Mutating an antibody Fv against a heavy-metal-associated domain

The starting design was an antibody Fv modelled against the helices and adjoining loops of a heavy-metal-associated domain-containing protein from Actinomycetota. Every structure and binding effect described here was predicted by computation, not measured.

Target: MTDITLSVPDISCDHCKHSIEGAVGPLDGVDSAEVSIADRTVRVAFDPTRIDLDTIKAAIDDQGYDVAS

Starting design: VH: EVQLVESGGGLVQPGGSLRLSCVASGLTPGVISDSWVRQAPGKGLEWVSAIRVRGGKTYYSDSVKGRFTISRDSSMNTLYLQMDSLRVEDTAVYFCARRVDYDPDTGKYRGDSFRYWGQGTLVTVSS VL: QSVVTQPPSVSAAPGQKVTISCSGGSFLKKFNLLSWYQQLPGTAPKLLIYDSSNRASGIPDRFSGSKSGTSATLDITGLQTGDEADYYCGTRDILQKSFVFGGGTKLTVL

Predicted starting complex, target first:
Amino acid sequence: MTDITLSVPDISCDHCKHSIEGAVGPLDGVDSAEVSIADRTVRVAFDPTRIDLDTIKAAIDDQGYDVAS
Amino acid sequence: EVQLVESGGGLVQPGGSLRLSCVASGLTPGVISDSWVRQAPGKGLEWVSAIRVRGGKTYYSDSVKGRFTISRDSSMNTLYLQMDSLRVEDTAVYFCARRVDYDPDTGKYRGDSFRYWGQGTLVTVSS
Amino acid sequence: QSVVTQPPSVSAAPGQKVTISCSGGSFLKKFNLLSWYQQLPGTAPKLLIYDSSNRASGIPDRFSGSKSGTSATLDITGLQTGDEADYYCGTRDILQKSFVFGGGTKLTVL
Repeated sequence: MTDITLSVPDISCDHCKHSIEGAVGPLDGVDSAEVSIADRTVRVAFDPTRIDLDTIKAAIDDQGYDVAS
Repeated sequence: EVQLVESGGGLVQPGGSLRLSCVASGLTPGVISDSWVRQAPGKGLEWVSAIRVRGGKTYYSDSVKGRFTISRDSSMNTLYLQMDSLRVEDTAVYFCARRVDYDPDTGKYRGDSFRYWGQGTLVTVSS
Repeated sequence: QSVVTQPPSVSAAPGQKVTISCSGGSFLKKFNLLSWYQQLPGTAPKLLIYDSSNRASGIPDRFSGSKSGTSATLDITGLQTGDEADYYCGTRDILQKSFVFGGGTKLTVL
């Protein structure tokens, strides 16, 4: 189980939080996804044998948000 | 009420060009991206291209990469598809479709569906 | 390109139930992002189901969707003659940044 925090600078409100959490949280292999509006981050706990970080980043991009490197 | 209206379809020869437009009217909260989806006569749906509202990133199916260019004018609320080097297999009805991250009836956020569709414009590529 | 597969046709009498399948193998299992569309003859597609099981606004509860592993189903109960249409499943390939439709299923109500 891996825990990582991703920077997503375009996060600005509850709408962004719900959109990103709703896309990432249900992914197979993701245990939890939590957006911090104040920090503009997404914290993800996931099983790296079931899902990789690039897929998680792609899901955030798919909701219209850029993930900073 | 959200409405999408396509225009610009017509008859062109192979190797020719057309530009399609899709004008959106009505308030649409939570737009993620706009897409073109086509349907050849008697065939199924084929996704062609999308443009993301935030940042303007563009995506293309392999069948149209290098020949089609999607663009959007946010001030005019208009989606475009520039189609160059047209081929007979590009003959189809072209729909514009809008993907949103918000379901107004349930309040849920998600983004894997084309909630709004236009009625389509016919492109015929024939010599 | 990833392929999702639907049966080309199904049929049933009014009042009966049909099930339309959408199979995509490990591609569908990995991503829980699937939708269903109805296309009545001569019209644009209409969203029925999003996120595998949520009905879109205005869709009656006799339409339902589910997903299990590598496949998804659309169930239509209480069939009406007005349900005669083409039905498409569709899913995003978030890695290839693309969208994939199934080949479509023609429903005939006899």

Antibody residues carry the prefix H: (heavy chain) or L: (light chain) and are numbered sequentially along each chain; unprefixed residues, such as histidine H15, belong to the target. The Fv met the acidic D61, D62 and D66 with positive charges. H:R52 and H:K57 formed salt bridges with D61 and D66, H:R99 and L:R92 with D62, and L:K97 with D61. In CDR-H3, H:D101 hydrogen-bonded to H15 and S19, while H:Y109 lay against H15 and H18. Each round was compared with the reference, the best design so far, which was initially this one.

Round 1 changed G to F at position H:30, and predicted binding stayed about the same. The CDR-H1 glycine had only grazed H15, whereas the phenyl ring rested against it. The added contact brought no clear benefit, so glycine stayed.

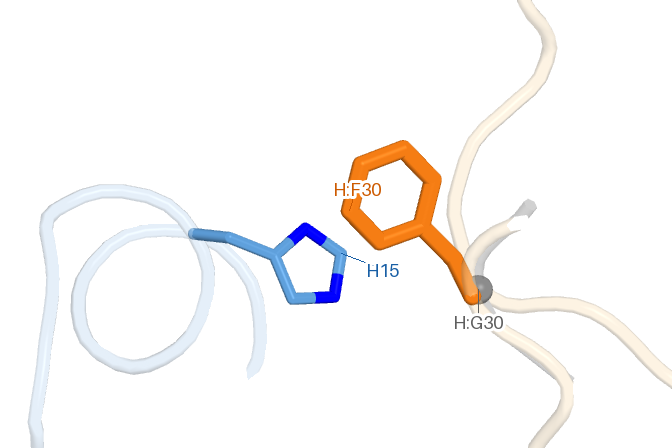
G to F at position H:30 beside H15, with the old residue in gray, the new in orange and the target's in blue. Here and below, any dashes link polar atoms that lie close in one sampled model; the text goes by what most predictions agree on, which may be fewer bonds.

Round 2 combined I to A at position H:32 with Y to S at position H:109, and came out far behind in the prediction. Alanine hardly reached Q63, which isoleucine had packed against, and serine touched G22 instead of H15 and H18. Both mutations removed bulk and probably loosened the fit, but their effects could not be separated.

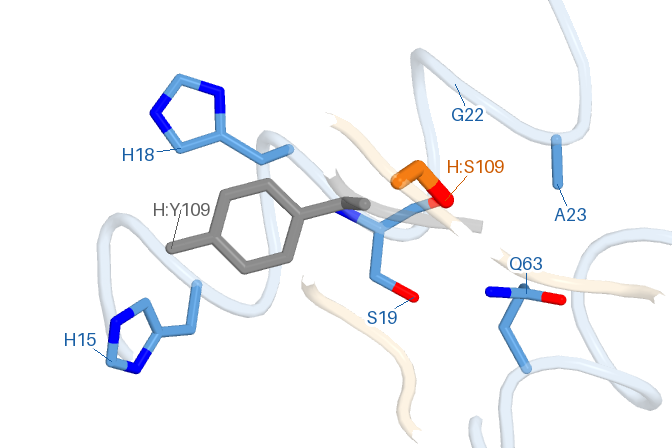
Y to S at position H:109, with H15, H18, S19 and G22.

Round 3, R to L at position H:54, gave a poorer predicted binder. The CDR-H2 arginine had lain against D10 and Y65 and hydrogen-bonded to the G64 backbone. Leucine, shorter and without a side-chain donor, kept only the D10 contact, suggesting that reach and polarity mattered here.

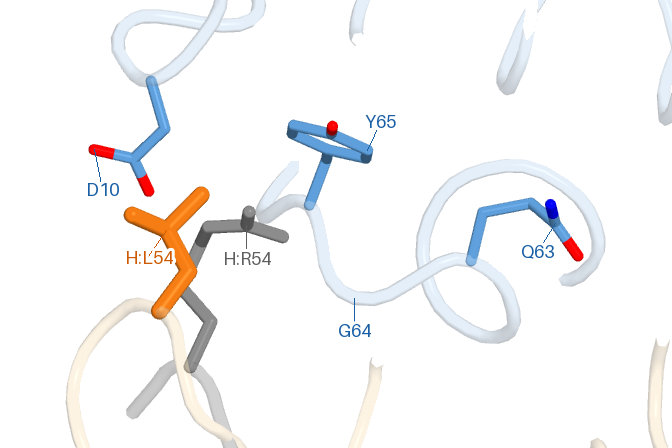
R to L at position H:54, with D10, G64 and Y65.

Round 4 paired D to N at position H:101 with R to W at position L:92, and was predicted to bind far worse. Asparagine hydrogen-bonded to S19 and Q63 but let go of H15. Tryptophan still touched D62, with a hydrogen bond replacing the salt bridge. Either lost charge could have contributed.

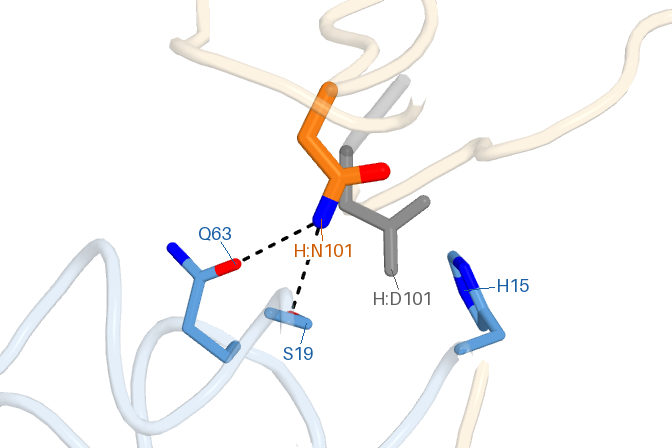
D to N at position H:101, with H15, S19 and Q63.

Round 5 changed I to T at position L:94 and came out ahead in the prediction, becoming the reference. In CDR-L3, isoleucine had contacted A58, A59 and D62; threonine contacted A58 and D61. Elsewhere, H:Y109 reached G22 and A23 and the H:D101 backbone bonded to Q63, although H:K57 and H:Y59 lost their bonds to D61. A smaller, polar residue may have suited the acidic surroundings and let the Fv settle differently.

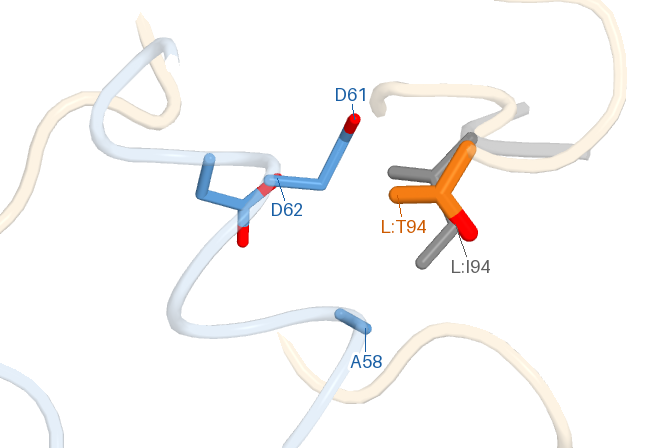
I to T at position L:94, with A58, D61 and D62, the old binder overlaid on the new pose.

Round 6, R to I at position H:110, was predicted to bind far worse than the new reference. Arginine had hydrogen-bonded to the A23 backbone, while isoleucine found no lasting contact. The Fv shifted, and the backbones of H:D101 and H:G111 lost their bonds to Q63, so arginine had probably helped position this version of CDR-H3.

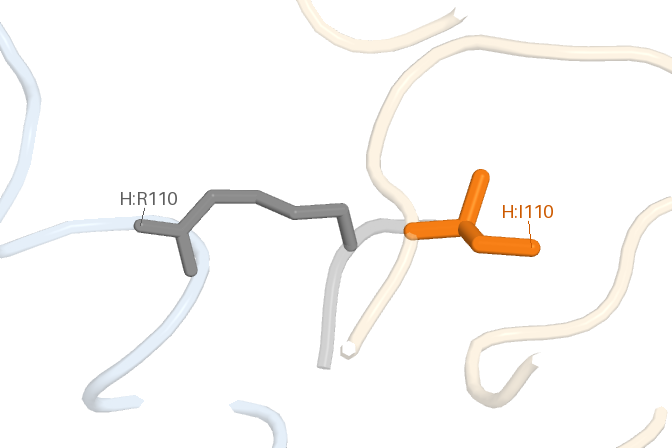
R to I at position H:110, the old binder overlaid on the new pose, with no target residue near enough to draw.

Round 7 changed K to Y at position L:97 and produced a much poorer predicted binder. In the reference, lysine formed salt bridges with D61 and D66. Tyrosine merely leaned on D61, and the pose moved. A neutral ring apparently could not replace the charge.

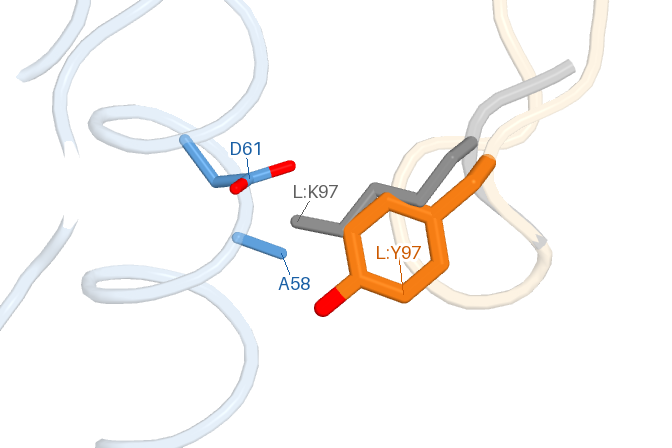
K to Y at position L:97, with A58 and D61, the old binder overlaid on the new pose.

Round 8 joined G to T at position H:30 with R to Y at position L:92, and came out behind in the prediction. Threonine gained a hydrogen bond to H15, but tyrosine only brushed D61 and D62, the former salt-bridge partners of arginine. The lost charge plausibly outweighed the gain, though neither mutation was tried alone.

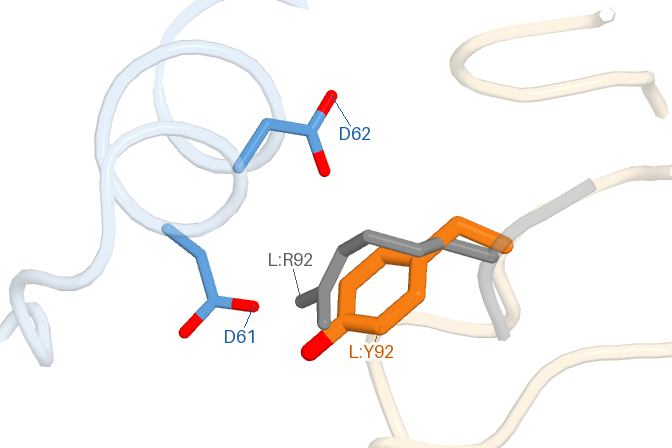
R to Y at position L:92, with D61 and D62.

In round 9, G to E at position H:111 made predicted binding much worse. The glycine backbone had hydrogen-bonded to Q63, which glutamate scarcely touched, and neighboring H:R110 lost its bond to A23. A negative charge was probably unwelcome so near the acidic patch.

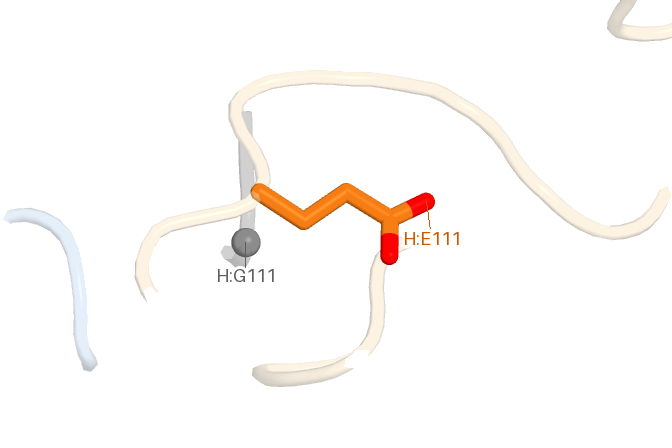
G to E at position H:111, the old binder overlaid on the new pose, with no target residue near enough to draw.

Round 10, R to I at position H:52, fell far behind in the prediction. Arginine had bonded to the G64 backbone and paired with D66. Isoleucine could do neither and lay against D62 in a shifted pose, suggesting that arginine had anchored CDR-H2 to this target loop.

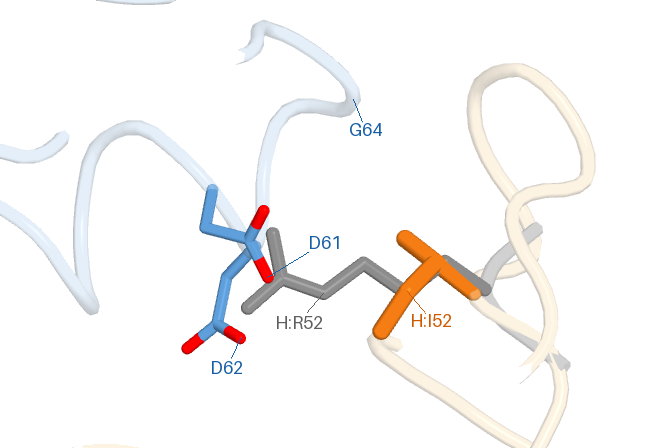
R to I at position H:52, with D61, D62 and G64, the old binder overlaid on the new pose.

Round 11 changed Y to P at position H:109 and was predicted to bind far worse. Tyrosine had stretched across H18, S19, G22 and A23; proline covered only H18 and S19. CDR-H3 also lost hydrogen bonds to A23 and Q63, perhaps because proline constrained its backbone.

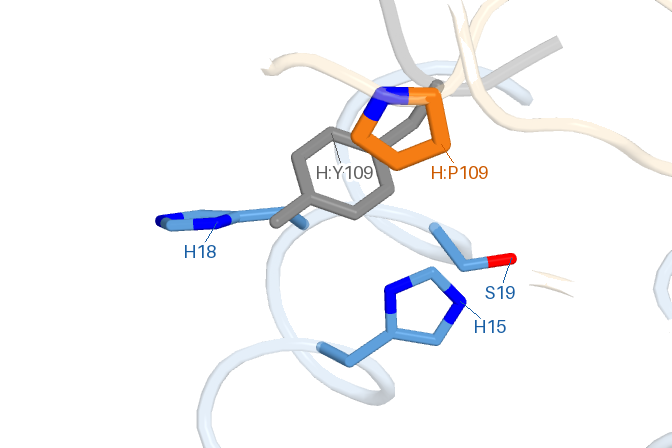
Y to P at position H:109, with H15, H18 and S19, the old binder overlaid on the new pose.

Round 12, R to Q at position H:52, gave a far poorer predicted binder. No reliable pose emerged, so there were no new contacts to interpret. Glutamine can donate hydrogen bonds but, like isoleucine, lacks the charge and reach that arginine had brought to D66.

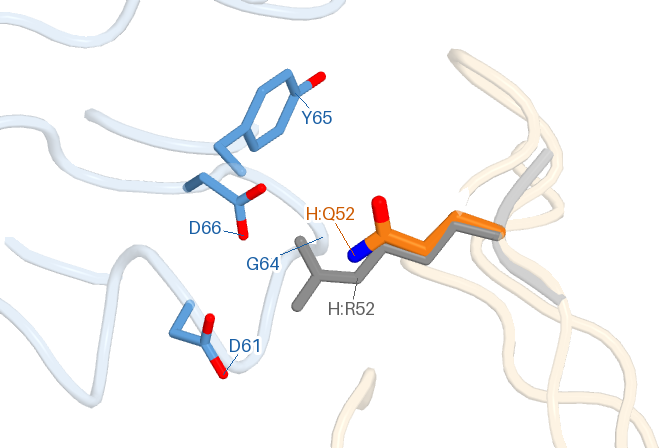
R to Q at position H:52, with D61, G64, Y65 and D66, the variant overlaid on the earlier pose.

Round 13 changed R to K at position L:92 and came out far behind in the prediction. Arginine had bridged D61 and D62, whereas lysine paired only with D62, and CDR-H3 lost backbone bonds to Q63. Charge alone seemed insufficient: the broad guanidinium group of arginine can span neighboring carboxylates more readily than the amine of lysine.

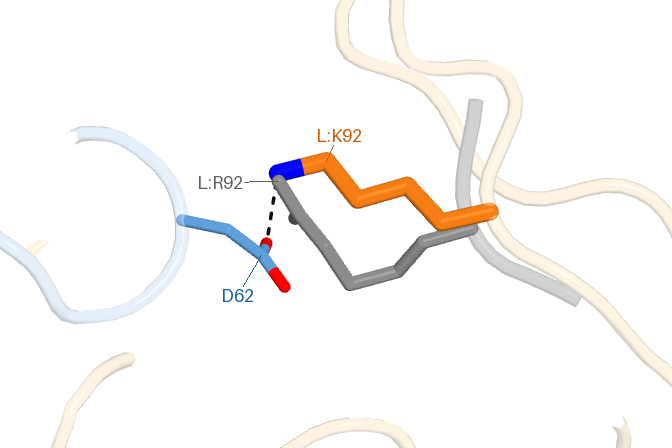
R to K at position L:92, with D62, the old binder overlaid on the new pose.

Round 14 combined G to F at position H:30 with R to I at position H:110, and was predicted to bind much worse. Phenylalanine again rested on H15, but the bond from H:110 to A23 disappeared and the pose shifted. The resemblance to round 6 pointed to the isoleucine as the likely cause.

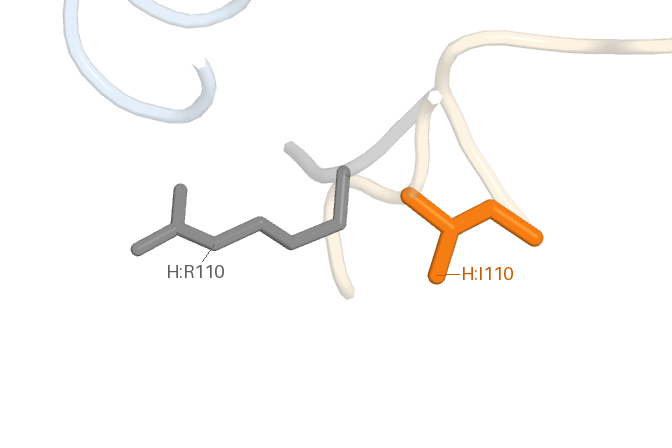
R to I at position H:110, the old binder overlaid on the new pose, with no target residue near enough to draw.

Round 15 paired Y to F at position H:109 with R to I at position H:110, giving a far poorer predicted binder. The ring left the stretch from H18 to A23 for Q63, isoleucine had no stable partner, and the Fv moved. Since the isoleucine alone had been costly, the importance of the tyrosine hydroxyl remained unclear.

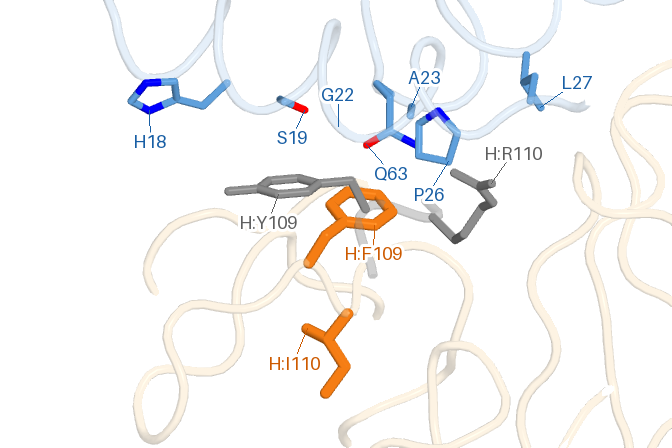
Y to F at position H:109 and R to I at position H:110, with H18, S19, G22, A23 and Q63.

Round 16 paired R to I at position H:110 with G to R at position H:111, and was predicted to bind better, becoming the reference. The new arginine lay against A23 and formed a salt bridge with D62. Position H:110 gave up its bond to A23 and took over the backbone bond to Q63 that glycine had made. In effect, the arginine had moved one place along the loop. Only H:R111 distinguished this design from that of round 6, so it accounted for the rescue, though whether isoleucine itself helped was unknown.

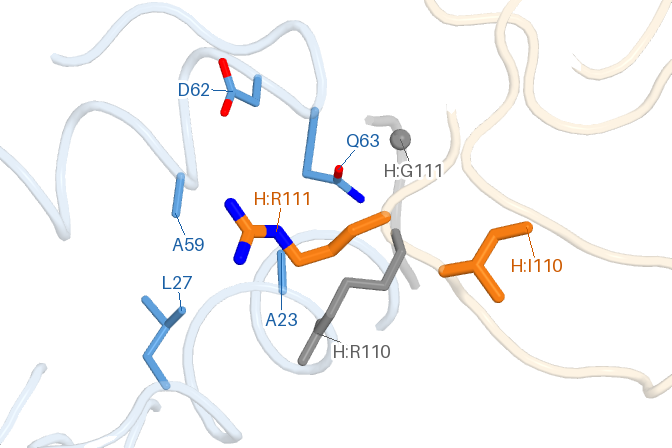
R to I at position H:110 and G to R at position H:111, with A23, D62 and Q63, the old binder overlaid on the new pose.

Round 17, R to L at position H:111, came out far behind that reference in the prediction. Leucine preserved the contact with A23 but not the salt bridge with D62, suggesting that the charge pair, more than bulk, made arginine valuable here.

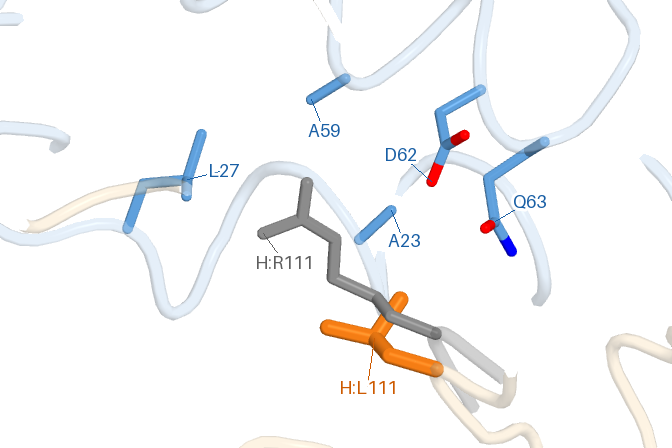
R to L at position H:111, with A23, L27, A59, D62 and Q63.

The best design was that of round 16, a far better predicted binder than the start, with a confidently modelled interface. It carried I to T at position L:94, R to I at position H:110 and G to R at position H:111.

Final design: VH: EVQLVESGGGLVQPGGSLRLSCVASGLTPGVISDSWVRQAPGKGLEWVSAIRVRGGKTYYSDSVKGRFTISRDSSMNTLYLQMDSLRVEDTAVYFCARRVDYDPDTGKYIRDSFRYWGQGTLVTVSS VL: QSVVTQPPSVSAAPGQKVTISCSGGSFLKKFNLLSWYQQLPGTAPKLLIYDSSNRASGIPDRFSGSKSGTSATLDITGLQTGDEADYYCGTRDTLQKSFVFGGGTKLTVL

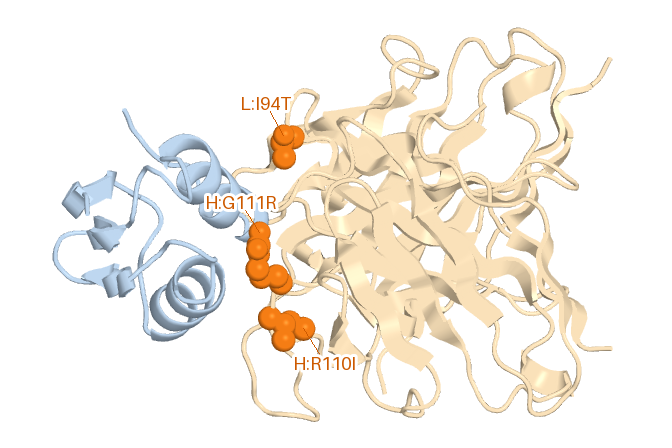
The final complex, with the target in pale blue, the binder in pale orange and the mutated side chains as orange spheres.

Overall, the predictions favored a binder that surrounded D61, D62 and D66 with well-placed positive charges: arginine at H:52 for D66, arginine at L:92 for D61 and D62, lysine at L:97 for D61, and arginine at H:111 for D62. They also favored a long, polar arginine at H:54 beside D10 and Y65, and a small, polar threonine at L:94. Around H15, H18 and S19, the best design kept tyrosine at H:109 for packing and aspartate at H:101 for hydrogen bonding, although the aspartate was never changed alone. The CDR-H3 backbone stayed bonded to Q63.

The predictions disfavored replacing those basic residues with neutral ones, and at L:92 even lysine fell short. They also went against glutamate at H:111, proline at H:109, and isoleucine at H:110 unless arginine followed it. Extra packing against H15 from H:30 offered no clear predicted gain.